# Mutating a nanobody against an HTH LuxR-type protein

The target was an HTH LuxR-type domain-containing protein from Actinomycetes, possibly a single domain of it.

Target sequence: MLSGEAGLSPKIQSRLLERFTEPVRPVPQPSEEAPDGLTARELEVLRRVAEGQSNPEIAGMLHVSTATVKTHINNLFAKAGLRDRAQAIHYAYRHGLAQPPGRPIT

Starting nanobody, numbered sequentially: QVQLQESGGGLVQAGGSLRLSCAASGSSISNASMGWYRQAPGKQREFVAISLIRHTSAAGSVKGRFTISRDNAKNTVYLQMNSLEPEDTAVYYCNVLLGGRDYWGQGTQVTVSA

Backbone model:
Amino acid sequence: MLSGEAGLSPKIQSRLLERFTEPVRPVPQPSEEAPDGLTARELEVLRRVAEGQSNPEIAGMLHVSTATVKTHINNLFAKAGLRDRAQAIHYAYRHGLAQPPGRPIT
Amino acid sequence: QVQLQESGGGLVQAGGSLRLSCAASGSSISNASMGWYRQAPGKQREFVAISLIRHTSAAGSVKGRFTISRDNAKNTVYLQMNSLEPEDTAVYYCNVLLGGRDYWGQGTQVTVSA
Repeated sequence: MLSGEAGLSPKIQSRLLERFTEPVRPVPQPSEEAPDGLTARELEVLRRVAEGQSNPEIAGMLHVSTATVKTHINNLFAKAGLRDRAQAIHYAYRHGLAQPPGRPIT
Repeated sequence: QVQLQESGGGLVQAGGSLRLSCAASGSSISNASMGWYRQAPGKQREFVAISLIRHTSAAGSVKGRFTISRDNAKNTVYLQMNSLEPEDTAVYYCNVLLGGRDYWGQGTQVTVSA
């Protein structure tokens, strides 16, 4: 029962921290299913978008044309219901596909 | 500055297995996006597998045969390759994407004989 969310007691904070800190796992135990049916190629592009790479940078890295990168971006946006890169970045953070820079929250 | 060193490549018969390792230094990889790529002779480098913060995925041609994993305590990423085929022959490169920058290892040769 988690009805104690209203308090800031150390016990409640400790339990919330335990929920945010995954059980000890030397390797990831993530979902094997990509969210919204994204392909491995689309995830590869999305992780680079979330890290701030431009379309030409992604194209150079993946050895494809910028037109191909744009097609992958358009496809993943359609699958995930995203309108722009800012939404794609937030999507990636929410689904554990990337981590925000400047990490901890005070 | 991240530095990467691959190991574990070699010669193996078709149907065999290898595990590649990529040891990182200069920064922790616990919050990094990591991947394996390969380049066969005369071909472009191609994507093999990625390990994101909370998700892993592999290219369709190796799905079910290759598994990426990491050990953050050892600052190391792995590629387990099973059911190897001659078409898997290539130089395998470890990649770390951190702070918007790509870091690459020198590559390790994998050769699969028929």

All structures and effects on binding were computed from models of the complex, and none was measured.

## I50F

In CDR2, I50F was predicted to leave binding essentially unchanged. Phe50 kept isoleucine's contacts with target Leu43 and Glu44 and also reached Arg47, but binder Ser57 lost contact with target Ala40. The gain and loss may have cancelled, and the starting design remained the template.

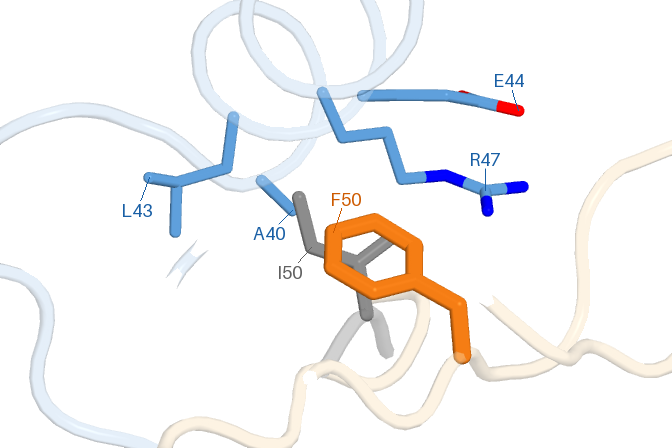
I50F, with the old side chain gray, the new one orange, and target Ala40, Leu43, Glu44 and Arg47 blue. Each close-up shows one of several predicted models, with close polar atoms joined by dashes; some don't hold up in repeat predictions, and the text doesn't count them.

## A32I+T56S

This variant was expected to enhance affinity and became the template. Neither alanine nor isoleucine at CDR1 position 32 touched the target consistently, and Ser56 in CDR2 gave up threonine's faint contact with target Glu32. The contacts did not explain the gain.

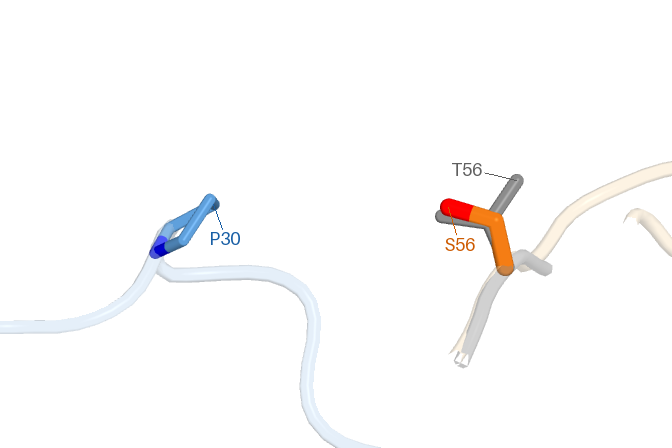
T56S near target Pro30.

## G35D+I53N

G35D+I53N was predicted to diminish binding and was dropped. Gly35 in CDR1 had grazed target Arg47, while Ile53 in CDR2 had lain against target Ala98 and Gln99 and formed a backbone hydrogen bond with Gly96. The variant could not be placed reliably. Aspartate may have been hard to accommodate in glycine's space, though either mutation could have contributed.

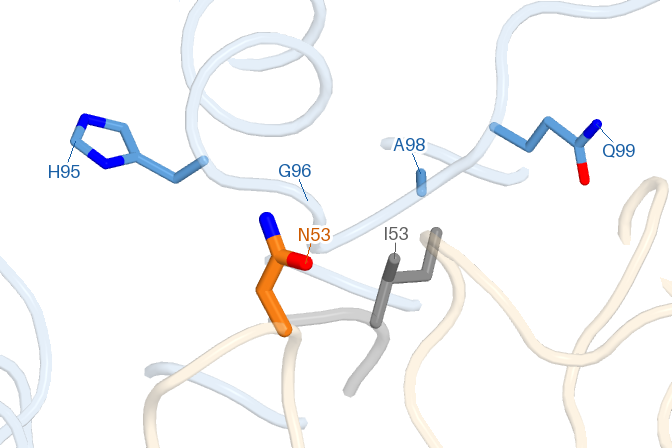
I53N with target His95, Gly96, Ala98 and Gln99.

## N95P+L97G

A large reduction in affinity was expected from this CDR3 pair, which was discarded. Binder Asn95 had hydrogen-bonded to target Arg47, and binder Leu97 had covered Arg47, Arg48 and Glu51. No dependable complex emerged, plausibly because proline lacks asparagine's amide and glycine offers no side chain for packing.

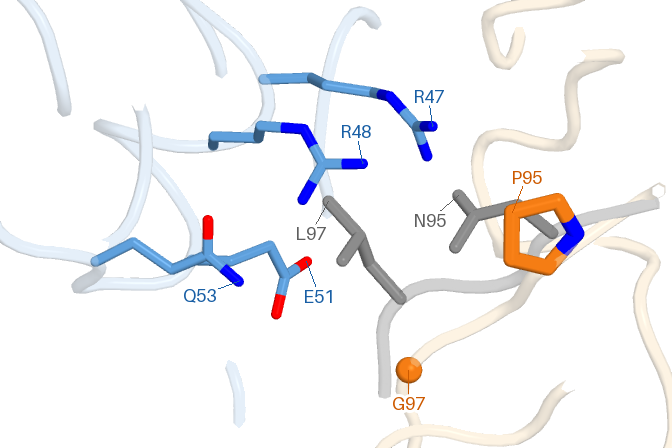
N95P+L97G overlaid on the template's pose, with target Arg47, Arg48, Glu51 and Gln53.

## S33G+L98R+G99H

Together, these mutations were predicted to boost binding, giving a new template. In CDR1, Ser33 had hydrogen-bonded to target Arg47; Gly33 did so through its backbone and also bonded to the backbone of target Gly96. Losing the side chain may have allowed a closer approach.

In CDR3, Leu98 and Gly99 had only brushed target Glu51. Now Arg98 rested against target Ile105, and the His99 backbone hydrogen-bonded to Glu51. Binder His55 and Trp104 also gained contacts with target Pro35 and Met61, respectively. No single mutation could be credited.

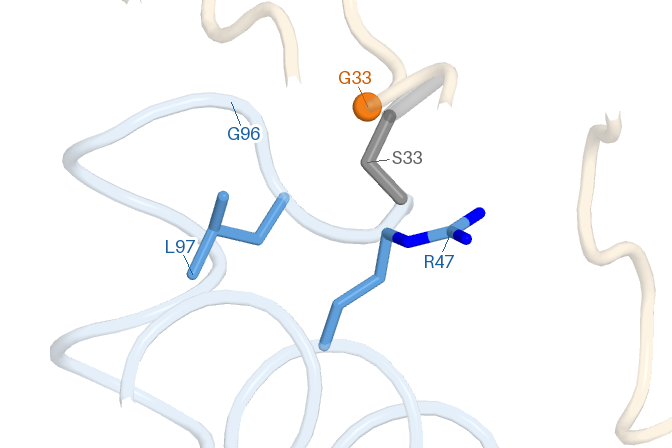
S33G with target Arg47, Gly96 and Leu97, the old binder overlaid on the new pose.

## D102S

D102S in CDR3 was expected to reduce affinity sharply and was not kept. Asp102 had formed a salt bridge with target Arg48, hydrogen-bonded to Gln53 and touched Met61. With the shorter, neutral serine, the binding position became uncertain, suggesting that the carboxylate anchored this loop.

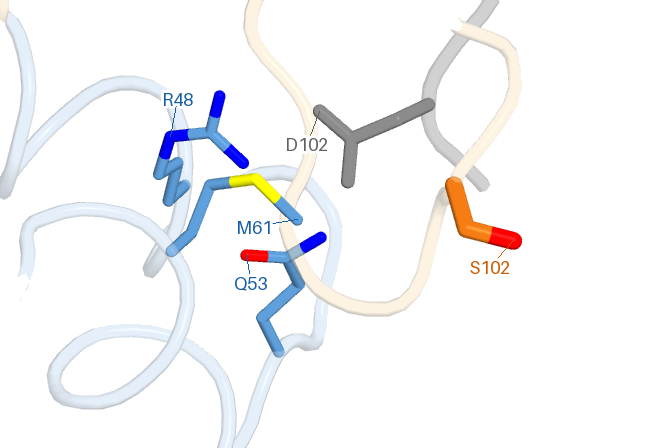
D102S overlaid on the template's pose, with target Arg48, Gln53 and Met61.

## G33Y

Predicted binding diminished greatly with G33Y, so glycine stayed. The Gly33 backbone had hydrogen-bonded to target Arg47 and Gly96, whereas the tyrosine variant had no trustworthy placement. An aromatic ring probably could not fit where the two chains ran so close.

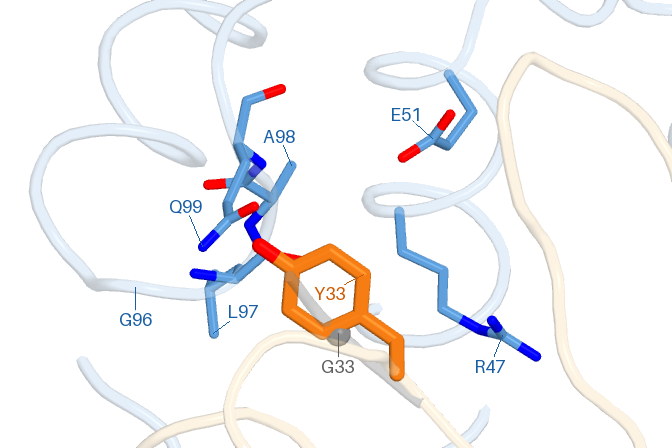
G33Y with target Arg47, Glu51, Gly96 and Leu97.

## G33K+H55R+H99N

This combination was also expected to reduce affinity severely and was set aside. It altered Gly33, beside target Arg47 and Gly96; His55 in CDR2, against target Pro35; and His99, whose backbone bonded to target Glu51. No reliable complex was obtained. Lysine may have crowded position 33 and repelled Arg47, but its effect was not isolated.

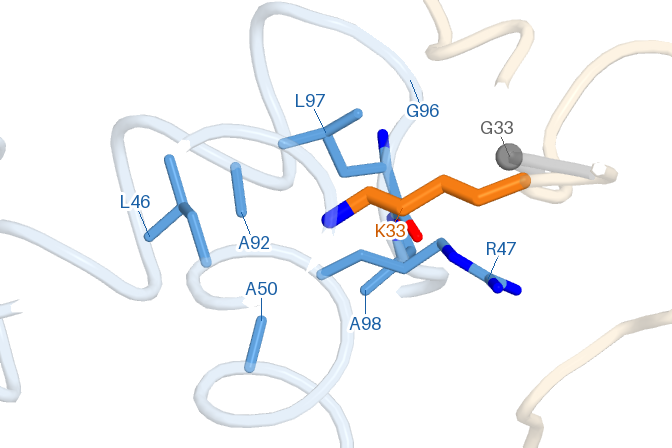
G33K overlaid on the template's pose, with target Arg47, Gly96, Leu97 and Ala98.

## N31Y+N95Q

The models predicted greatly diminished binding for N31Y+N95Q, and the template stood. Asn31 in CDR1 had only skimmed target Gly96, Ala98 and Gln99, while binder Asn95 had hydrogen-bonded to target Arg47. The variant's placement was unresolved. Glutamine's extra methylene may have mispositioned the amide, or tyrosine may have been too bulky.

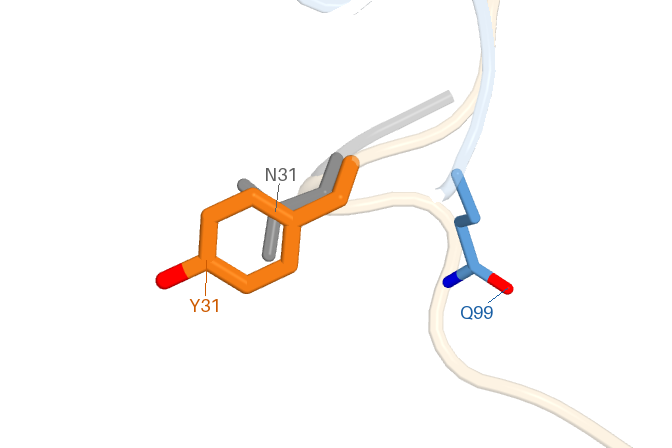
N31Y overlaid on the template's pose, near target Gln99.

## L97V

L97V was expected to enhance affinity and was adopted. Binder Leu97 had contacted target Arg47, Arg48 and Glu51; valine kept the last two and exchanged Arg47 for Gln53. Binder Asn95 gained a hydrogen bond to target Arg48, and Arg98 formed a salt bridge with target Glu51. The shorter side chain apparently let its polar neighbors reach these partners while still providing packing.

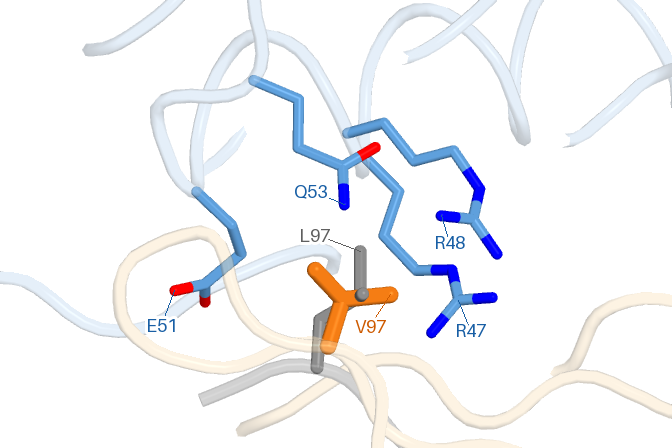
L97V with target Arg47, Arg48, Glu51 and Gln53.

## I32A+V97L+R98L

Restoring these three starting residues was predicted to diminish binding substantially, so the template was retained. Ala32 lost the contacts that Ile32 had by then made with target Ala98 and Gln99. Binder Leu97 shifted back from target Gln53 to Arg47, and Leu98 could supply neither arginine's salt bridge to target Glu51 nor its hydrogen bond to the Gln99 backbone.

Framework Tyr37 also stopped resting against target Glu44. A new hydrogen bond from the Gly100 backbone to target Glu51 evidently did not compensate.

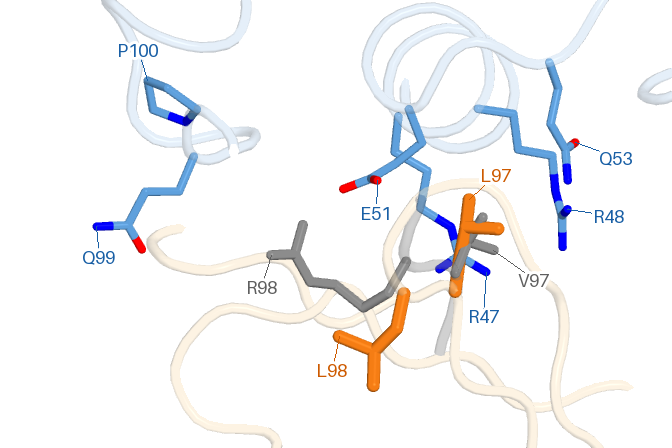
V97L+R98L with target Arg47, Arg48, Glu51, Gln53 and Gln99.

## R54P+G100Y

Expected affinity was much reduced for R54P+G100Y, which was abandoned. Arg54 in CDR2 had hardly reached target Ser31, but Gly100 in CDR3 had used its backbone to hydrogen-bond with target Glu51 and Gln53. The variant lacked a dependable pose. Tyrosine may have obstructed that close approach, or proline may have distorted CDR2.

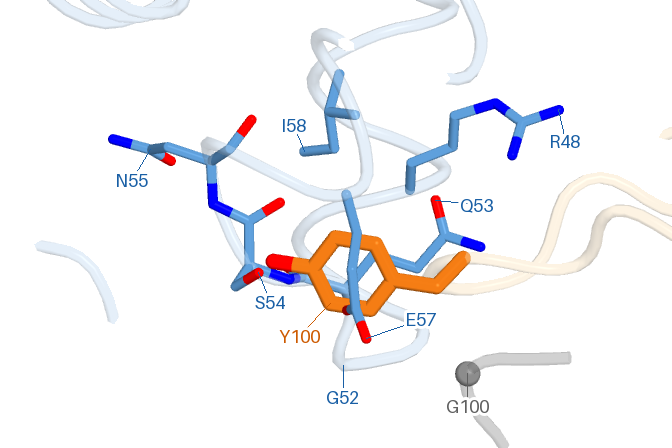
G100Y overlaid on the template's pose, with target Arg48, Gly52, Gln53 and Ser54.

## R98V+D102S

This pair was predicted to diminish binding drastically and was not carried forward. It removed the charges behind both CDR3 salt bridges, Arg98 to target Glu51 and Asp102 to target Arg48, and left the complex uncertain. D102S alone had already caused a large predicted loss, so valine's share could not be judged.

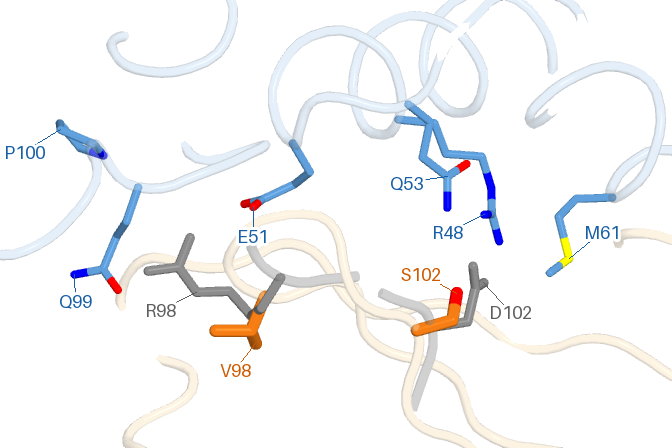
R98V+D102S overlaid on the template's pose, with target Arg48, Glu51, Gln53 and Met61.

## G35L+H55Y

G35L+H55Y was expected to reduce affinity markedly, leaving the template unchanged. Gly35 had sat at the edge of target Arg47, while His55 had touched target Pro35 and hydrogen-bonded to the Glu33 backbone. The variant could not be positioned with confidence. Both tested replacements of Gly35 accompanied losses, hinting at limited room, although neither was tested alone.

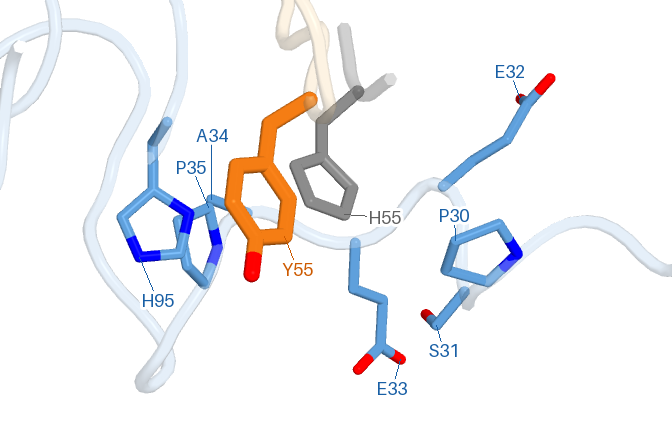
H55Y overlaid on the template's pose, with target Glu32, Glu33, Ala34 and Pro35.

## L52F+I53S

A large boost in binding was predicted for this CDR2 pair, which became the template. Phe52 kept leucine's contacts with target Leu43, His95 and Leu97 and extended to Pro35. Ser53 only grazed target His95 and Gly96, where isoleucine had rested against Gly96, and binder Ile50 lost contact with target Glu44. The ring probably filled a largely nonpolar patch better, perhaps helped by its smaller neighbor, but the effects were not separated.

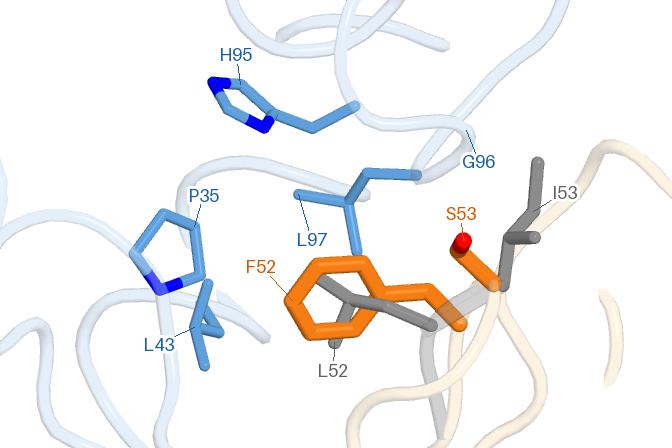
L52F+I53S with target Pro35, Leu43, His95, Gly96 and Leu97.

## S53V+R98V

S53V+R98V was expected to reduce affinity and was passed over. Val53 made fuller contact with target Gly96 than serine had, but Val98 only brushed target Glu51, with which arginine had formed a salt bridge. The lost charge pairing was a plausible cause, though a branched side chain at 53 may also have fitted poorly.

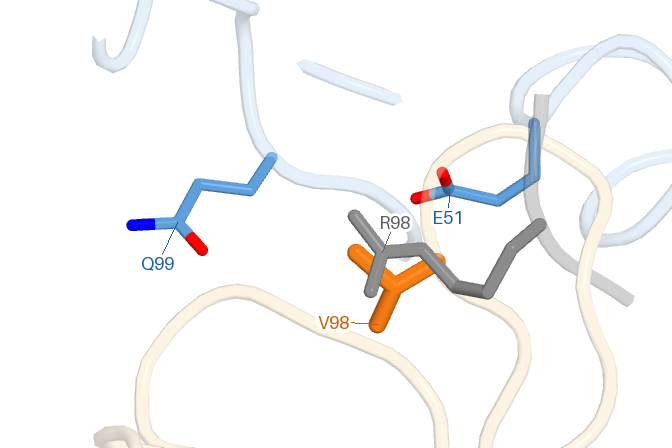
R98V with target Glu51 and Gln99.

## N31F+F52Q

Binding was predicted to diminish with N31F+F52Q, and neither mutation was kept. Phe31 touched target Gln99, as asparagine had. Gln52 retained target Leu97 and hydrogen-bonded to the His95 backbone, but lost the ring's contacts with Pro35 and Leu43.

Binder His55 lost its hold on target Glu33 and Pro35, and Ser57 its hydrogen bond to the target Ala40 backbone. Gains by binder Gly33 (target Gly96) and Ile50 (target Ala40 and Glu44) seemingly did not make up for this loosening of CDR2.

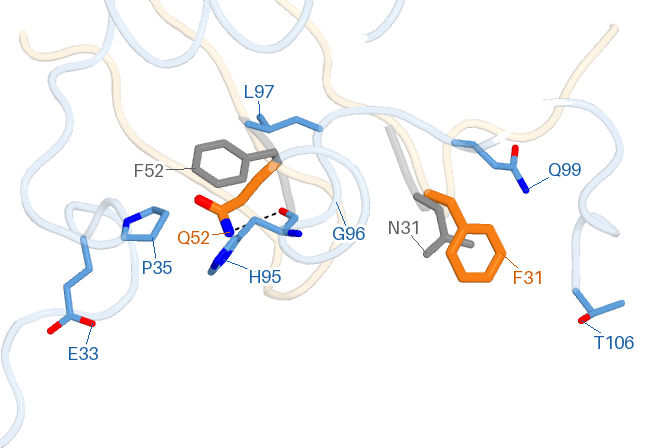
N31F+F52Q with target Pro35, His95, Leu97 and Gln99, the old binder overlaid on the new pose.

## D102E

Despite preserving the charge, D102E was expected to reduce affinity greatly, and aspartate was retained. Asp102 had paired with target Arg48 and hydrogen-bonded to Gln53; the glutamate variant yielded no reliable complex. Since both serine and glutamate fared poorly, the site appeared to require a carboxylate at aspartate's exact reach.

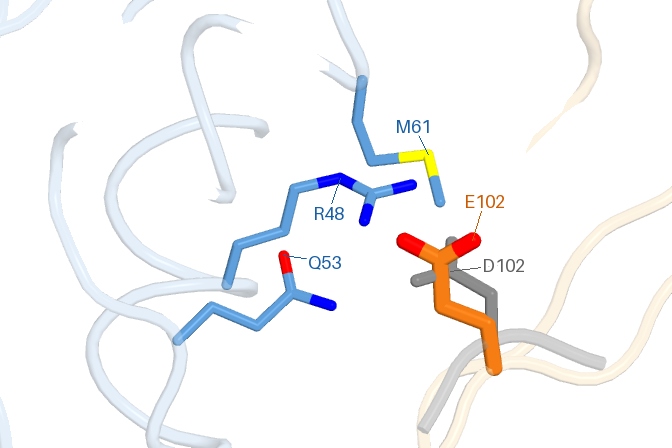
D102E overlaid on the template's pose, with target Arg48, Gln53 and Met61.

## What the predictions favored

The best design carried A32I+S33G+L52F+I53S+T56S+L97V+L98R+G99H. Its interface was modelled confidently, and it was predicted to bind far better than the starting nanobody.

Final sequence: QVQLQESGGGLVQAGGSLRLSCAASGSSISNIGMGWYRQAPGKQREFVAISFSRHSSAAGSVKGRFTISRDNAKNTVYLQMNSLEPEDTAVYYCNVVRHGRDYWGQGTQVTVSA

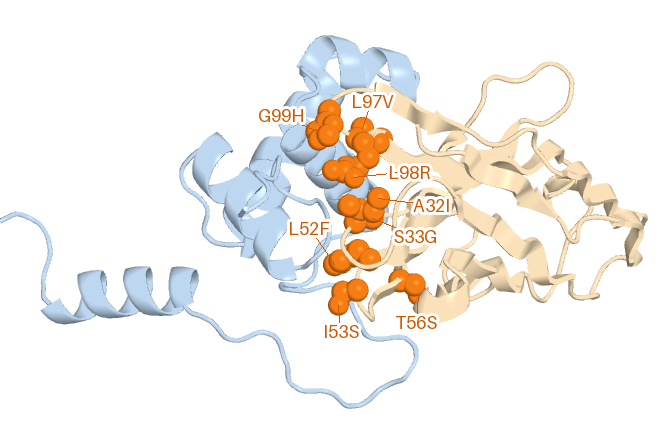
The final complex, with the target pale blue, the binder pale orange and the mutated side chains as orange spheres.

The predictions favored precise polar partners for the target's charged helix. Binder Asp102 paired with target Arg48, Arg98 with Glu51, and Asn95 hydrogen-bonded to Arg47 and Arg48. Framework Tyr37 added bonds to target Glu44 and Arg48. Among these partners, compact valine suited binder position 97 better than leucine.

Nonpolar contacts were favored alongside: aromatic Phe52, with a small Ser53 neighbor, against target Pro35, Leu43, His95 and Leu97; Ile50 against target Leu43, Arg47 and Leu97; and Ile32 against target Ala98 and Gln99. Glycine suited binder positions 33 and 100, whose backbones bonded directly to the target.

The clearest changes to avoid were a bulky residue at binder position 33 and either neutralizing or lengthening Asp102. Evidence from combined mutations also argued, less firmly, against enlarging Gly35 or Gly100, replacing Asn95 or His55, removing the Arg98 charge, or making position 52 polar.